Mutating a nanobody against an algal PAS domain protein

A tyrosine on a strand, flanked by loops containing glycine and proline, marks the binding site on our target, a PAS domain-containing protein from Emiliania huxleyi. All the structures and outcomes described here come from computation rather than measurement.

Target sequence: MASIVLDQGERIVAVNSAWTRLCGFSANEALGSSPKLLQGPKTDTREARAFAEACRLGSASTTLTNYRKDGSPFTHRIRSRRVLDASGRVYYLSEGREVHGGPAGR

Starting nanobody: QVQLQESGGGLVQAGGSLRLSCAASGRTSGIYAMGWFRQAPGKEREFVATVDWGTGETVYADFVKGRFTLSRDNAKNMVYLQMNSLKPEDTAVYYCGAIKPVRRGGGYERVWYWGQGTQVTVSS

Predicted complex (target, then binder):
Amino acid sequence: MASIVLDQGERIVAVNSAWTRLCGFSANEALGSSPKLLQGPKTDTREARAFAEACRLGSASTTLTNYRKDGSPFTHRIRSRRVLDASGRVYYLSEGREVHGGPAGR
Amino acid sequence: QVQLQESGGGLVQAGGSLRLSCAASGRTSGIYAMGWFRQAPGKEREFVATVDWGTGETVYADFVKGRFTLSRDNAKNMVYLQMNSLKPEDTAVYYCGAIKPVRRGGGYERVWYWGQGTQVTVSS
């Protein structure tokens, strides 16, 4: 499962290898970036903003058109949840996958 | 600024071929991908193909199904789209696109540049 961790400022502080294969960005390119890095011409930015707001309240899921590093689009199913570390610092754990054709949930 | 100039569009019969060209000029250093998108009347702009500027690797939209071939000339900052076996549903304005990174704060953003487009019309 492709995953990233965001800090309280919603900047990427960790990615896994599945995420780099899905999105095309290396860890060095992703670290410190906003996940808005994945947005492109057909990304619904109002939905993306609503998703981020819901995640700040606990958890949310969405589906967005996002773009790999090479500019190709993919249908990106994302779920994210807010968590605290031992010191009380806020992080967001996000998992995502590419949806291939057909209706959602299959 | 990056300027992109497309050429090669036109009217062609179904089954025919066209070759589109795109030249990049201006502040072209840092472009890491170039390619083509298209927009048909009443539809959103859709991905056709891009090439990685460093490796030469290409990626195509599924609807291409081997009918289009993207090539590049790095020395001239040009990309070409050879379009074969054209169908009426390929009718669209074809836009050249280029992608550059921008360093912001501790991370990256990307900037998309577009040409003005070239019309491709495929009649039955």
């Amino acid at each position: 499962m492709a995953s990233i961790v965001l800090d309280q400022g919603e900047r990427i502080v960790a990615v896994n290898s599945a995420w780099t294969r899905l999105c095309g960005f290396s860890a060095n390119e992703a670290l410190g970036s906003s996940p808005k890095l994945l947005q492109g011409p057909k990304t619904d930015t109002r939905e993306a903003r609503a998703f981020a707001e819901a995640c700040r309240l606990g958890s949310a899921s969405t589906t967005l058109t996002n773009y790999r590093k090479d500019g190709s689009p993919f249908t990106h199913r994302i779920r994210s949840r807010r968590v605290l570390d031992a010191s009380g610092r806020v992080y967001y754990l996000s998992e995502g996958r590419e949806v291939h054709g057909g209706p959602a949930g299959r | 600024q990056v300027q992109l100039q497309e050429s090669g569009g036109g009217l062609v019969q179904a089954g025919g071929s066209l070759r589109l060209s795109c030249a990049a000029s201006g502040r072209t250093s840092g472009i890491y991908a170039m390619g083509w998108f298209r927009q048909a009347p009443g539809k959103e702009r859709e991905f056709v193909a891009t090439v990685d500027w460093g490796t030469g690797e290409t990626v195509y939209a599924d609807f291409v199904k081997g009918r289009f071939t993207l090539s590049r000339d790095n020395a001239k900052n040009m990309v070409y789209l050879q379009m074969n076996s054209l169908k009426p549903e390929d009718t669209a304005v074809y836009y050249c696109g280029a992608i550059k990174p921008v360093r912001r704060g501790g991370g990256y953003e990307r900037v998309w540049y577009w040409g003005q487009g070239t019309q491709v019309t495929v009649s039955s």

Residues are numbered sequentially along each chain, not by an antibody scheme. The tyrosine is target Y67, and nearby loops carry G40, P41, K69 and D70. The nanobody meets this surface with its three variable loops, CDR1 to CDR3, and part of its framework. Each design adds mutations to the parent sequence, meaning the best sequence found so far.

The first design, G106E/Y108R, changes CDR3, where G106 grazes target L31 and G32, and Y108 lies against target E29 while its backbone hydrogen-bonds to S33. The pair is disfavored by the calculation and is dropped. E106 only brushes L31, and R108 keeps the backbone bond but loses E29, despite their opposite charges. Lost packing may be the cost, although either mutation could be responsible.

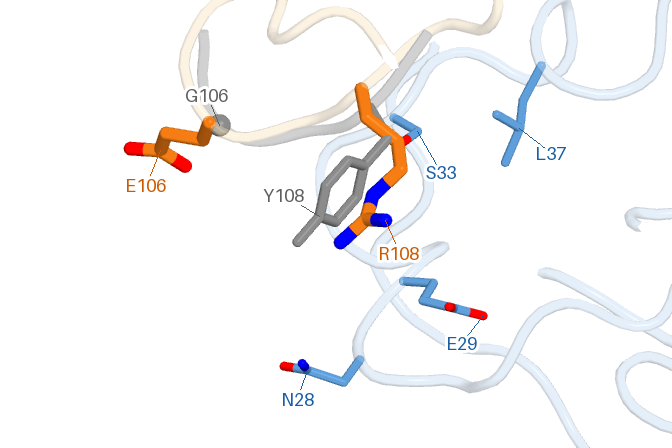
G106E/Y108R near target E29, S33 and L37, with old side chains in gray, new ones in orange and target residues in blue. These views use one predicted model apiece and draw its polar contacts as dashes; the text goes by what most predictions agree on, which may be fewer bonds.

Next comes T50K/I99L. In CDR2, T50 hydrogen-bonds to the backbone of target D70, while I99 in CDR3 lightly touches target K69, D70 and G71. This design is predicted to bind far more weakly. It yields no reliable pose from which to read contacts, but a long, charged lysine may not fit where threonine sits close to the target backbone.

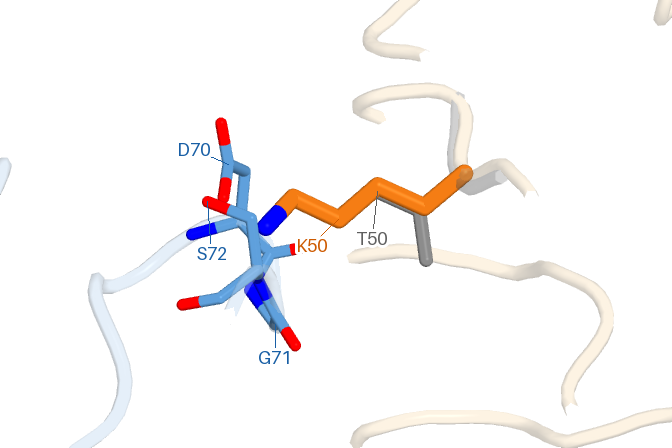
T50K laid onto the parent's pose, beside target D70, G71 and S72.

R110Q replaces a CDR3 arginine that rests against target F25 and Y67 and hydrogen-bonds to the backbone of L37, L38, Y67 and R68. The mutation is computed to be unfavorable. Glutamine touches F25 and L37 but makes none of those bonds. Elsewhere, binder Y32 loses its bond to target K69, and binder G107 gains one to target G32. Arginine's guanidinium group can donate to several backbone carbonyls at once, which a shorter, neutral amide probably cannot match.

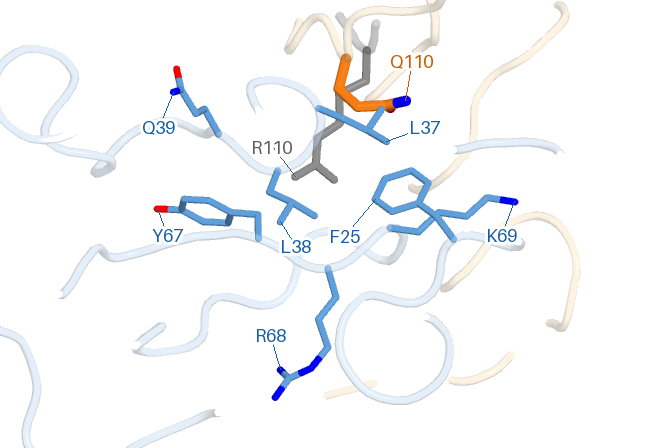
R110Q among target F25, L37, L38, Y67 and R68.

R110S puts a small hydroxyl side chain in place of the same arginine, with its aromatic neighbors and backbone bonds. The calculation strongly disfavors it, and no dependable pose emerges. Serine can form hydrogen bonds, but it is presumably too short to reach either the carbonyls or the rings.

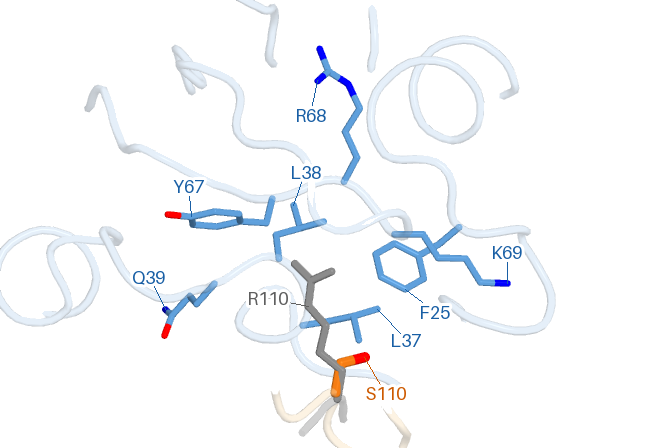
R110S overlaid on the parent's pose, with target F25, L37, L38, Y67 and R68.

Y32G/G107F removes a ring from CDR1 and adds one to CDR3. Y32 leans on target K69 and bonds to its backbone, while G107 skims target L31, G32 and S33. Together the mutations are predicted to diminish binding. F107 reaches target R11, but G32 has no lasting contact, and framework F47 loses target G71. The new contact apparently fails to repay these losses.

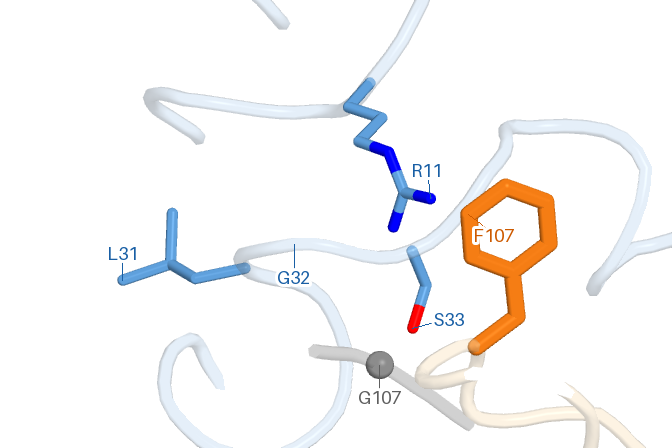
G107F with target R11, L31, G32 and S33.

R110N/W112G changes the backbone-binding arginine along with a CDR3 tryptophan that lies across target G40, P41, Y67 and G71. The result is computed to be highly unfavorable, and the nanobody cannot be placed with confidence. Both side chains that meet Y67 are gone, which plausibly empties the center of the interface, though this design cannot apportion the loss.

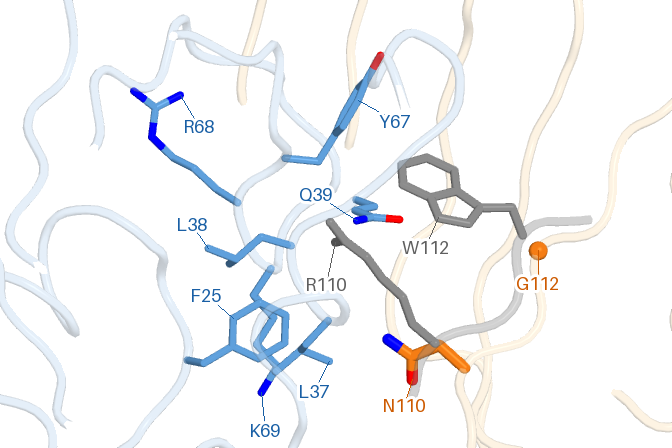
R110N/W112G set on the parent's pose, with target F25, L37, Q39 and Y67.

Y32H/Y108L replaces two tyrosines, one bonded to target K69 and the other lying against target E29. This design is predicted to bind more tightly and becomes the parent sequence. H32 stays against K69 without the hydrogen bond. L108 retains E29 and the backbone bond to S33, and also reaches target L37. That nonpolar contact between leucines is a reasonable explanation, but neither mutation is tested alone.

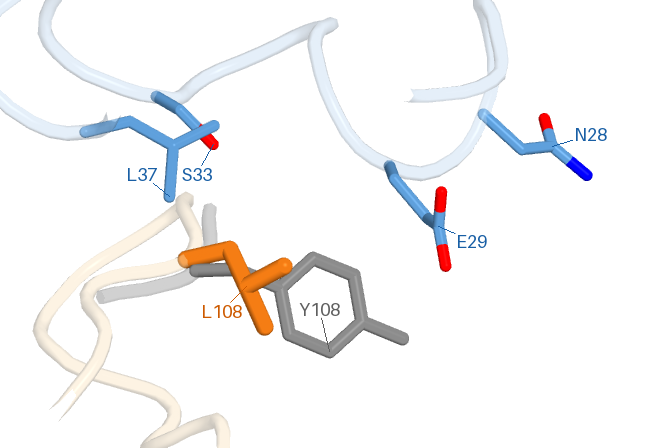
Y108L beside target E29, S33 and L37.

L108N exchanges the new leucine, which touches target E29 and L37, for a polar residue of similar size. The calculation disfavors the exchange. Asparagine keeps the S33 bond and adds one to the backbone of E29, yet gives up the packing on both E29 and L37. Nonpolar contact seems to be worth more here than a hydrogen bond that must compete with water.

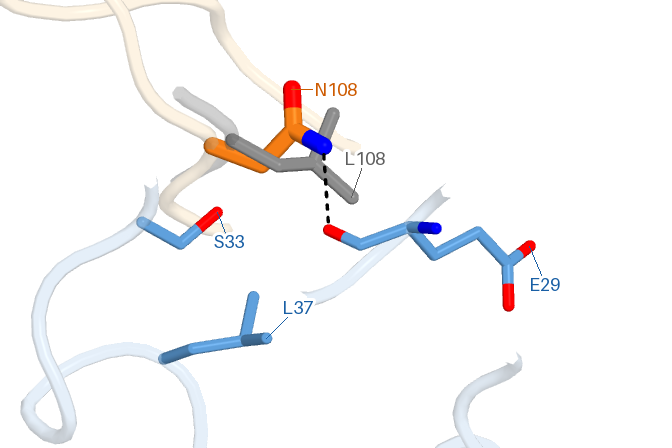
L108N with target E29, S33 and L37.

In G107Y/W112M, the glycine skimming target G32 and S33 becomes aromatic, and the tryptophan spanning target G40, P41, Y67 and G71 becomes a flexible chain. Binding is predicted to be much weaker, with no trustworthy pose. Methionine is hydrophobic but lacks tryptophan's broad, rigid face, and the added tyrosine could also be at fault.

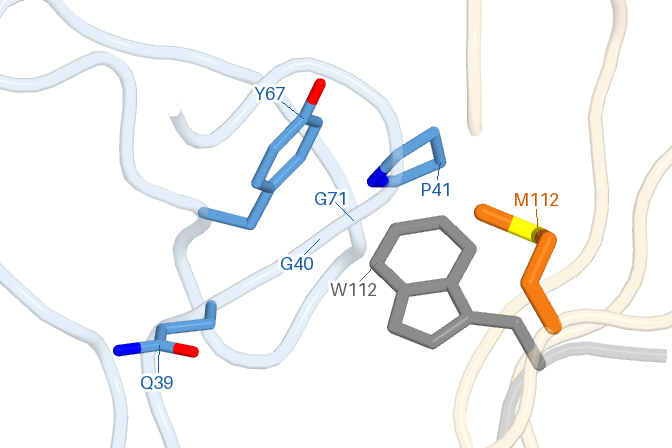
W112M with target G40, P41, Y67 and G71.

I99L now appears alone, moving the branch point of a side chain that just grazes target K69, D70 and G71. It is computed to be unfavorable. Leucine makes similarly faint contact with R68, K69 and G71, but binder L108, R110 and W112 lose their packing on target E29, Y67 and G40, respectively. Isoleucine may therefore help hold CDR3 in shape.

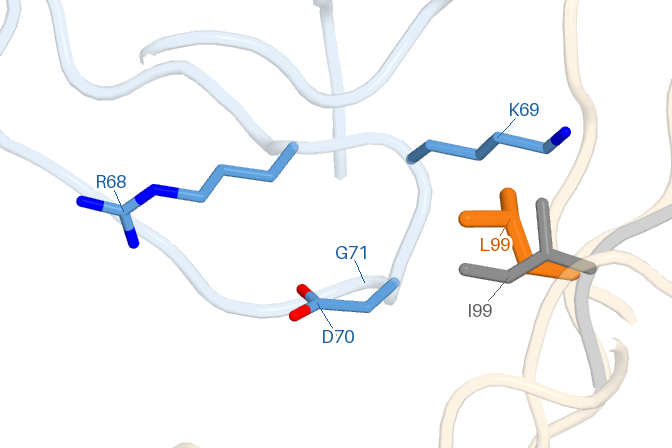
I99L next to target R68, K69, D70 and G71.

A33V enlarges a CDR1 alanine that sits against target D70. The mutation is predicted to boost binding, so it joins Y32H/Y108L in the parent sequence. Valine still touches D70, and neighboring H32 gains a hydrogen bond to the backbone of target K69, although binder V59 loses target S72. The branched side chain may settle CDR1 more snugly against this target loop.

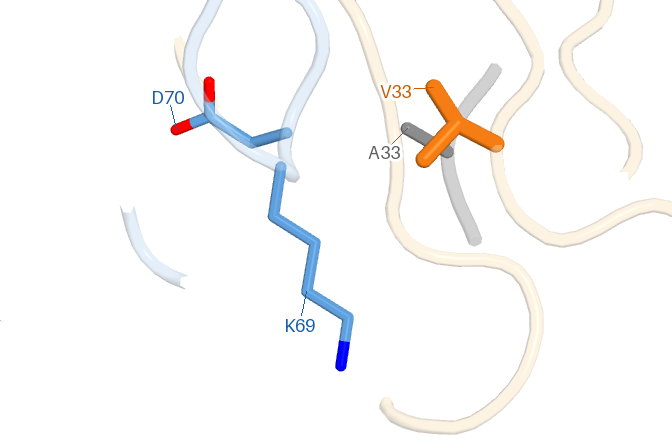
A33V beside target K69 and D70.

W112F keeps an aromatic ring at the position covering target G40, P41, Y67 and G71. It is strongly disfavored by the calculation. Phenylalanine holds on to all but G71. Framework F37 picks up that glycine as F47 loses it, and binder V33 comes away from target D70. The smaller ring seems unable to span the patch, with effects that spread across the interface.

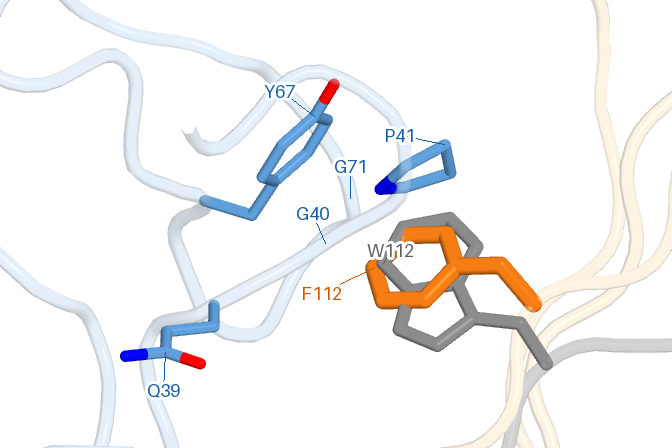
W112F against target G40, P41, Y67 and G71.

R110Q/W112F combines two earlier mutations, at the arginine bonded to the backbone of target L37, Y67 and R68 and the tryptophan reaching from target G40 to G71. The combination is predicted to diminish binding greatly. Q110 touches F25 and bonds to the L37 backbone but loses Y67 and R68, while F112 again misses G71. Neither smaller residue appears to compensate for the other.

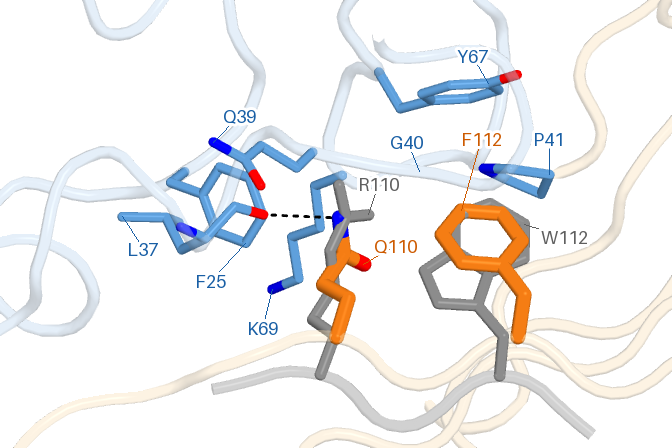
R110Q/W112F with target F25, L37, G40, P41 and Y67.

T58P introduces proline at a CDR2 position with no persistent target contact. Predicted binding is essentially unchanged, and the parent sequence keeps its threonine. Proline makes no lasting contact either, which suggests that this position tolerates a more constrained backbone without profiting from it.

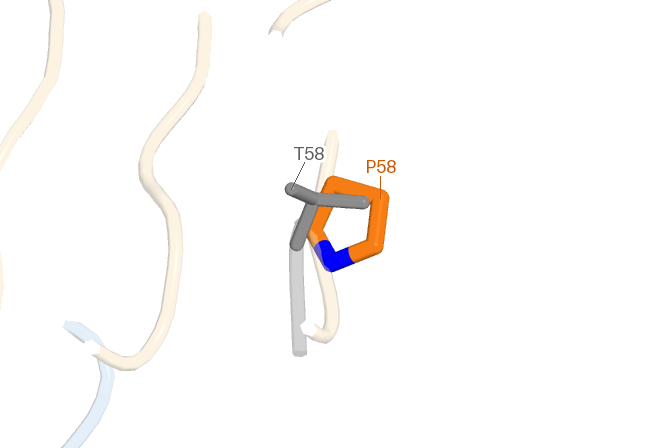
T58P, with no target residue near enough to be drawn.

W112T places a short, branched, polar residue where tryptophan covers target G40, P41, Y67 and G71. This design is computed to be very unfavorable and has no reliable pose. Glycine and proline offer exposed backbone and a nonpolar ring for a large aromatic side chain to lie on, and threonine probably covers little of either.

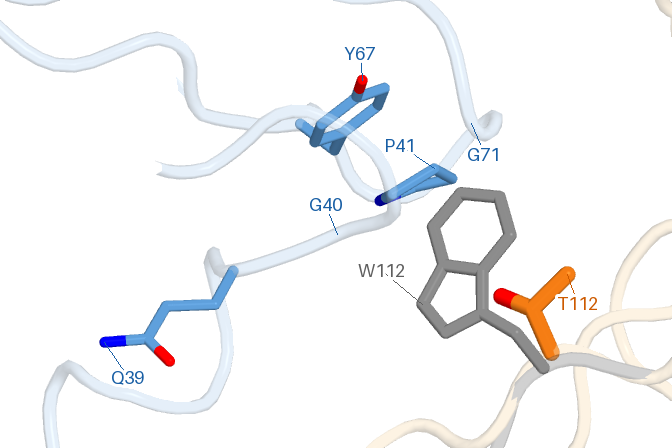
W112T laid onto the parent's pose, with target G40, P41, Y67 and G71.

G107T gives a side chain to the CDR3 glycine that brushes target G32 and S33. The calculation disfavors it. Threonine packs against S33, but binder H32 loses its bond to target K69. Every design replacing this glycine has fared worse, so its small size or backbone freedom may help the nanobody seat itself.

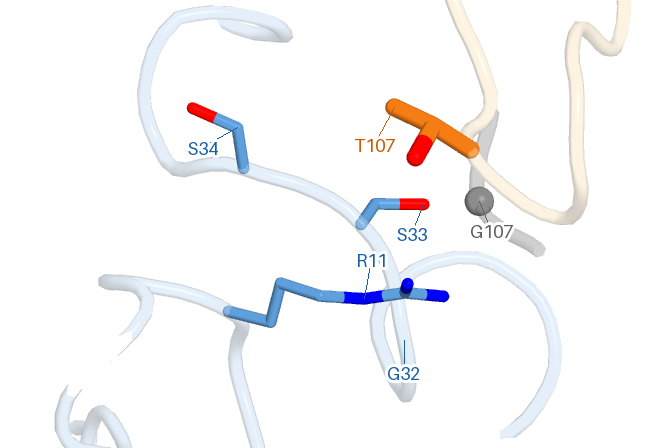
G107T near target R11, G32, S33 and S34.

L108S shortens the leucine that touches target L37 and bonds through its backbone to target S33. The design is predicted to bind more weakly. The S33 bond survives and binder R110 gains a bond to the backbone of target K69, but position 108 no longer reaches L37. As with asparagine, losing that nonpolar contact is the likely cost.

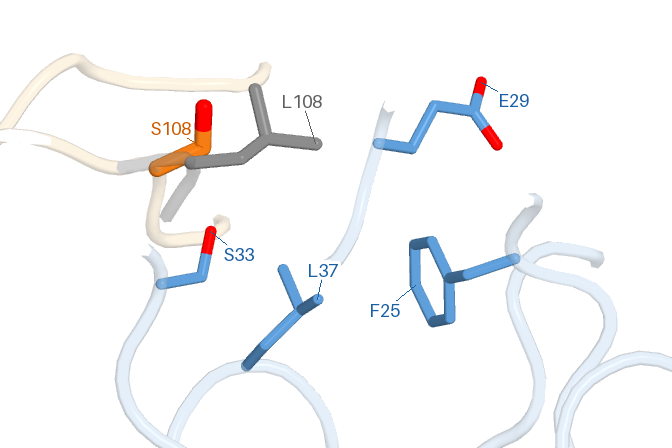
L108S with target F25, E29, S33 and L37.

The best design overall carries Y32H/A33V/Y108L. It is strongly favored over the starting nanobody by the calculation, although confidence in its modelled interface is only moderate.

Final sequence: QVQLQESGGGLVQAGGSLRLSCAASGRTSGIHVMGWFRQAPGKEREFVATVDWGTGETVYADFVKGRFTLSRDNAKNMVYLQMNSLKPEDTAVYYCGAIKPVRRGGGLERVWYWGQGTQVTVSS

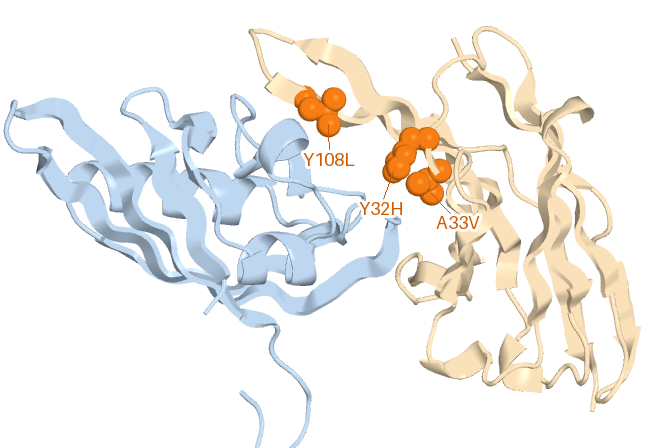
The whole final complex, with the target in pale blue, the nanobody in pale orange and the side chains that differ from the start as orange spheres.

Against this target, the predictions favor a binder built around R110 and W112, both resting on target Y67. Position 110 calls for arginine, with the reach and hydrogen-bond donors to engage the backbone of target L37, Y67 and R68. Position 112 calls for tryptophan, broad enough to span target G40, P41 and G71. Even phenylalanine falls far short.

Around that core, the predictions favor leucine at binder position 108 against target L37, and valine at 33 against target D70, alongside H32 on target K69. They also favor keeping I99 and G107, despite their faint contacts. In the final model, binder T50 bonds to the backbone of target D70 and V59 rests on the same residue. The framework adds F47 on target G71, S72 and P73, W114 on target P41, and a salt bridge from E44 to target K42, though none of these three is tested by mutation. The changes to avoid, as computed, are smaller side chains at 110 or 112, small polar ones at 108, added bulk at 107, leucine at 99 and probably lysine at 50.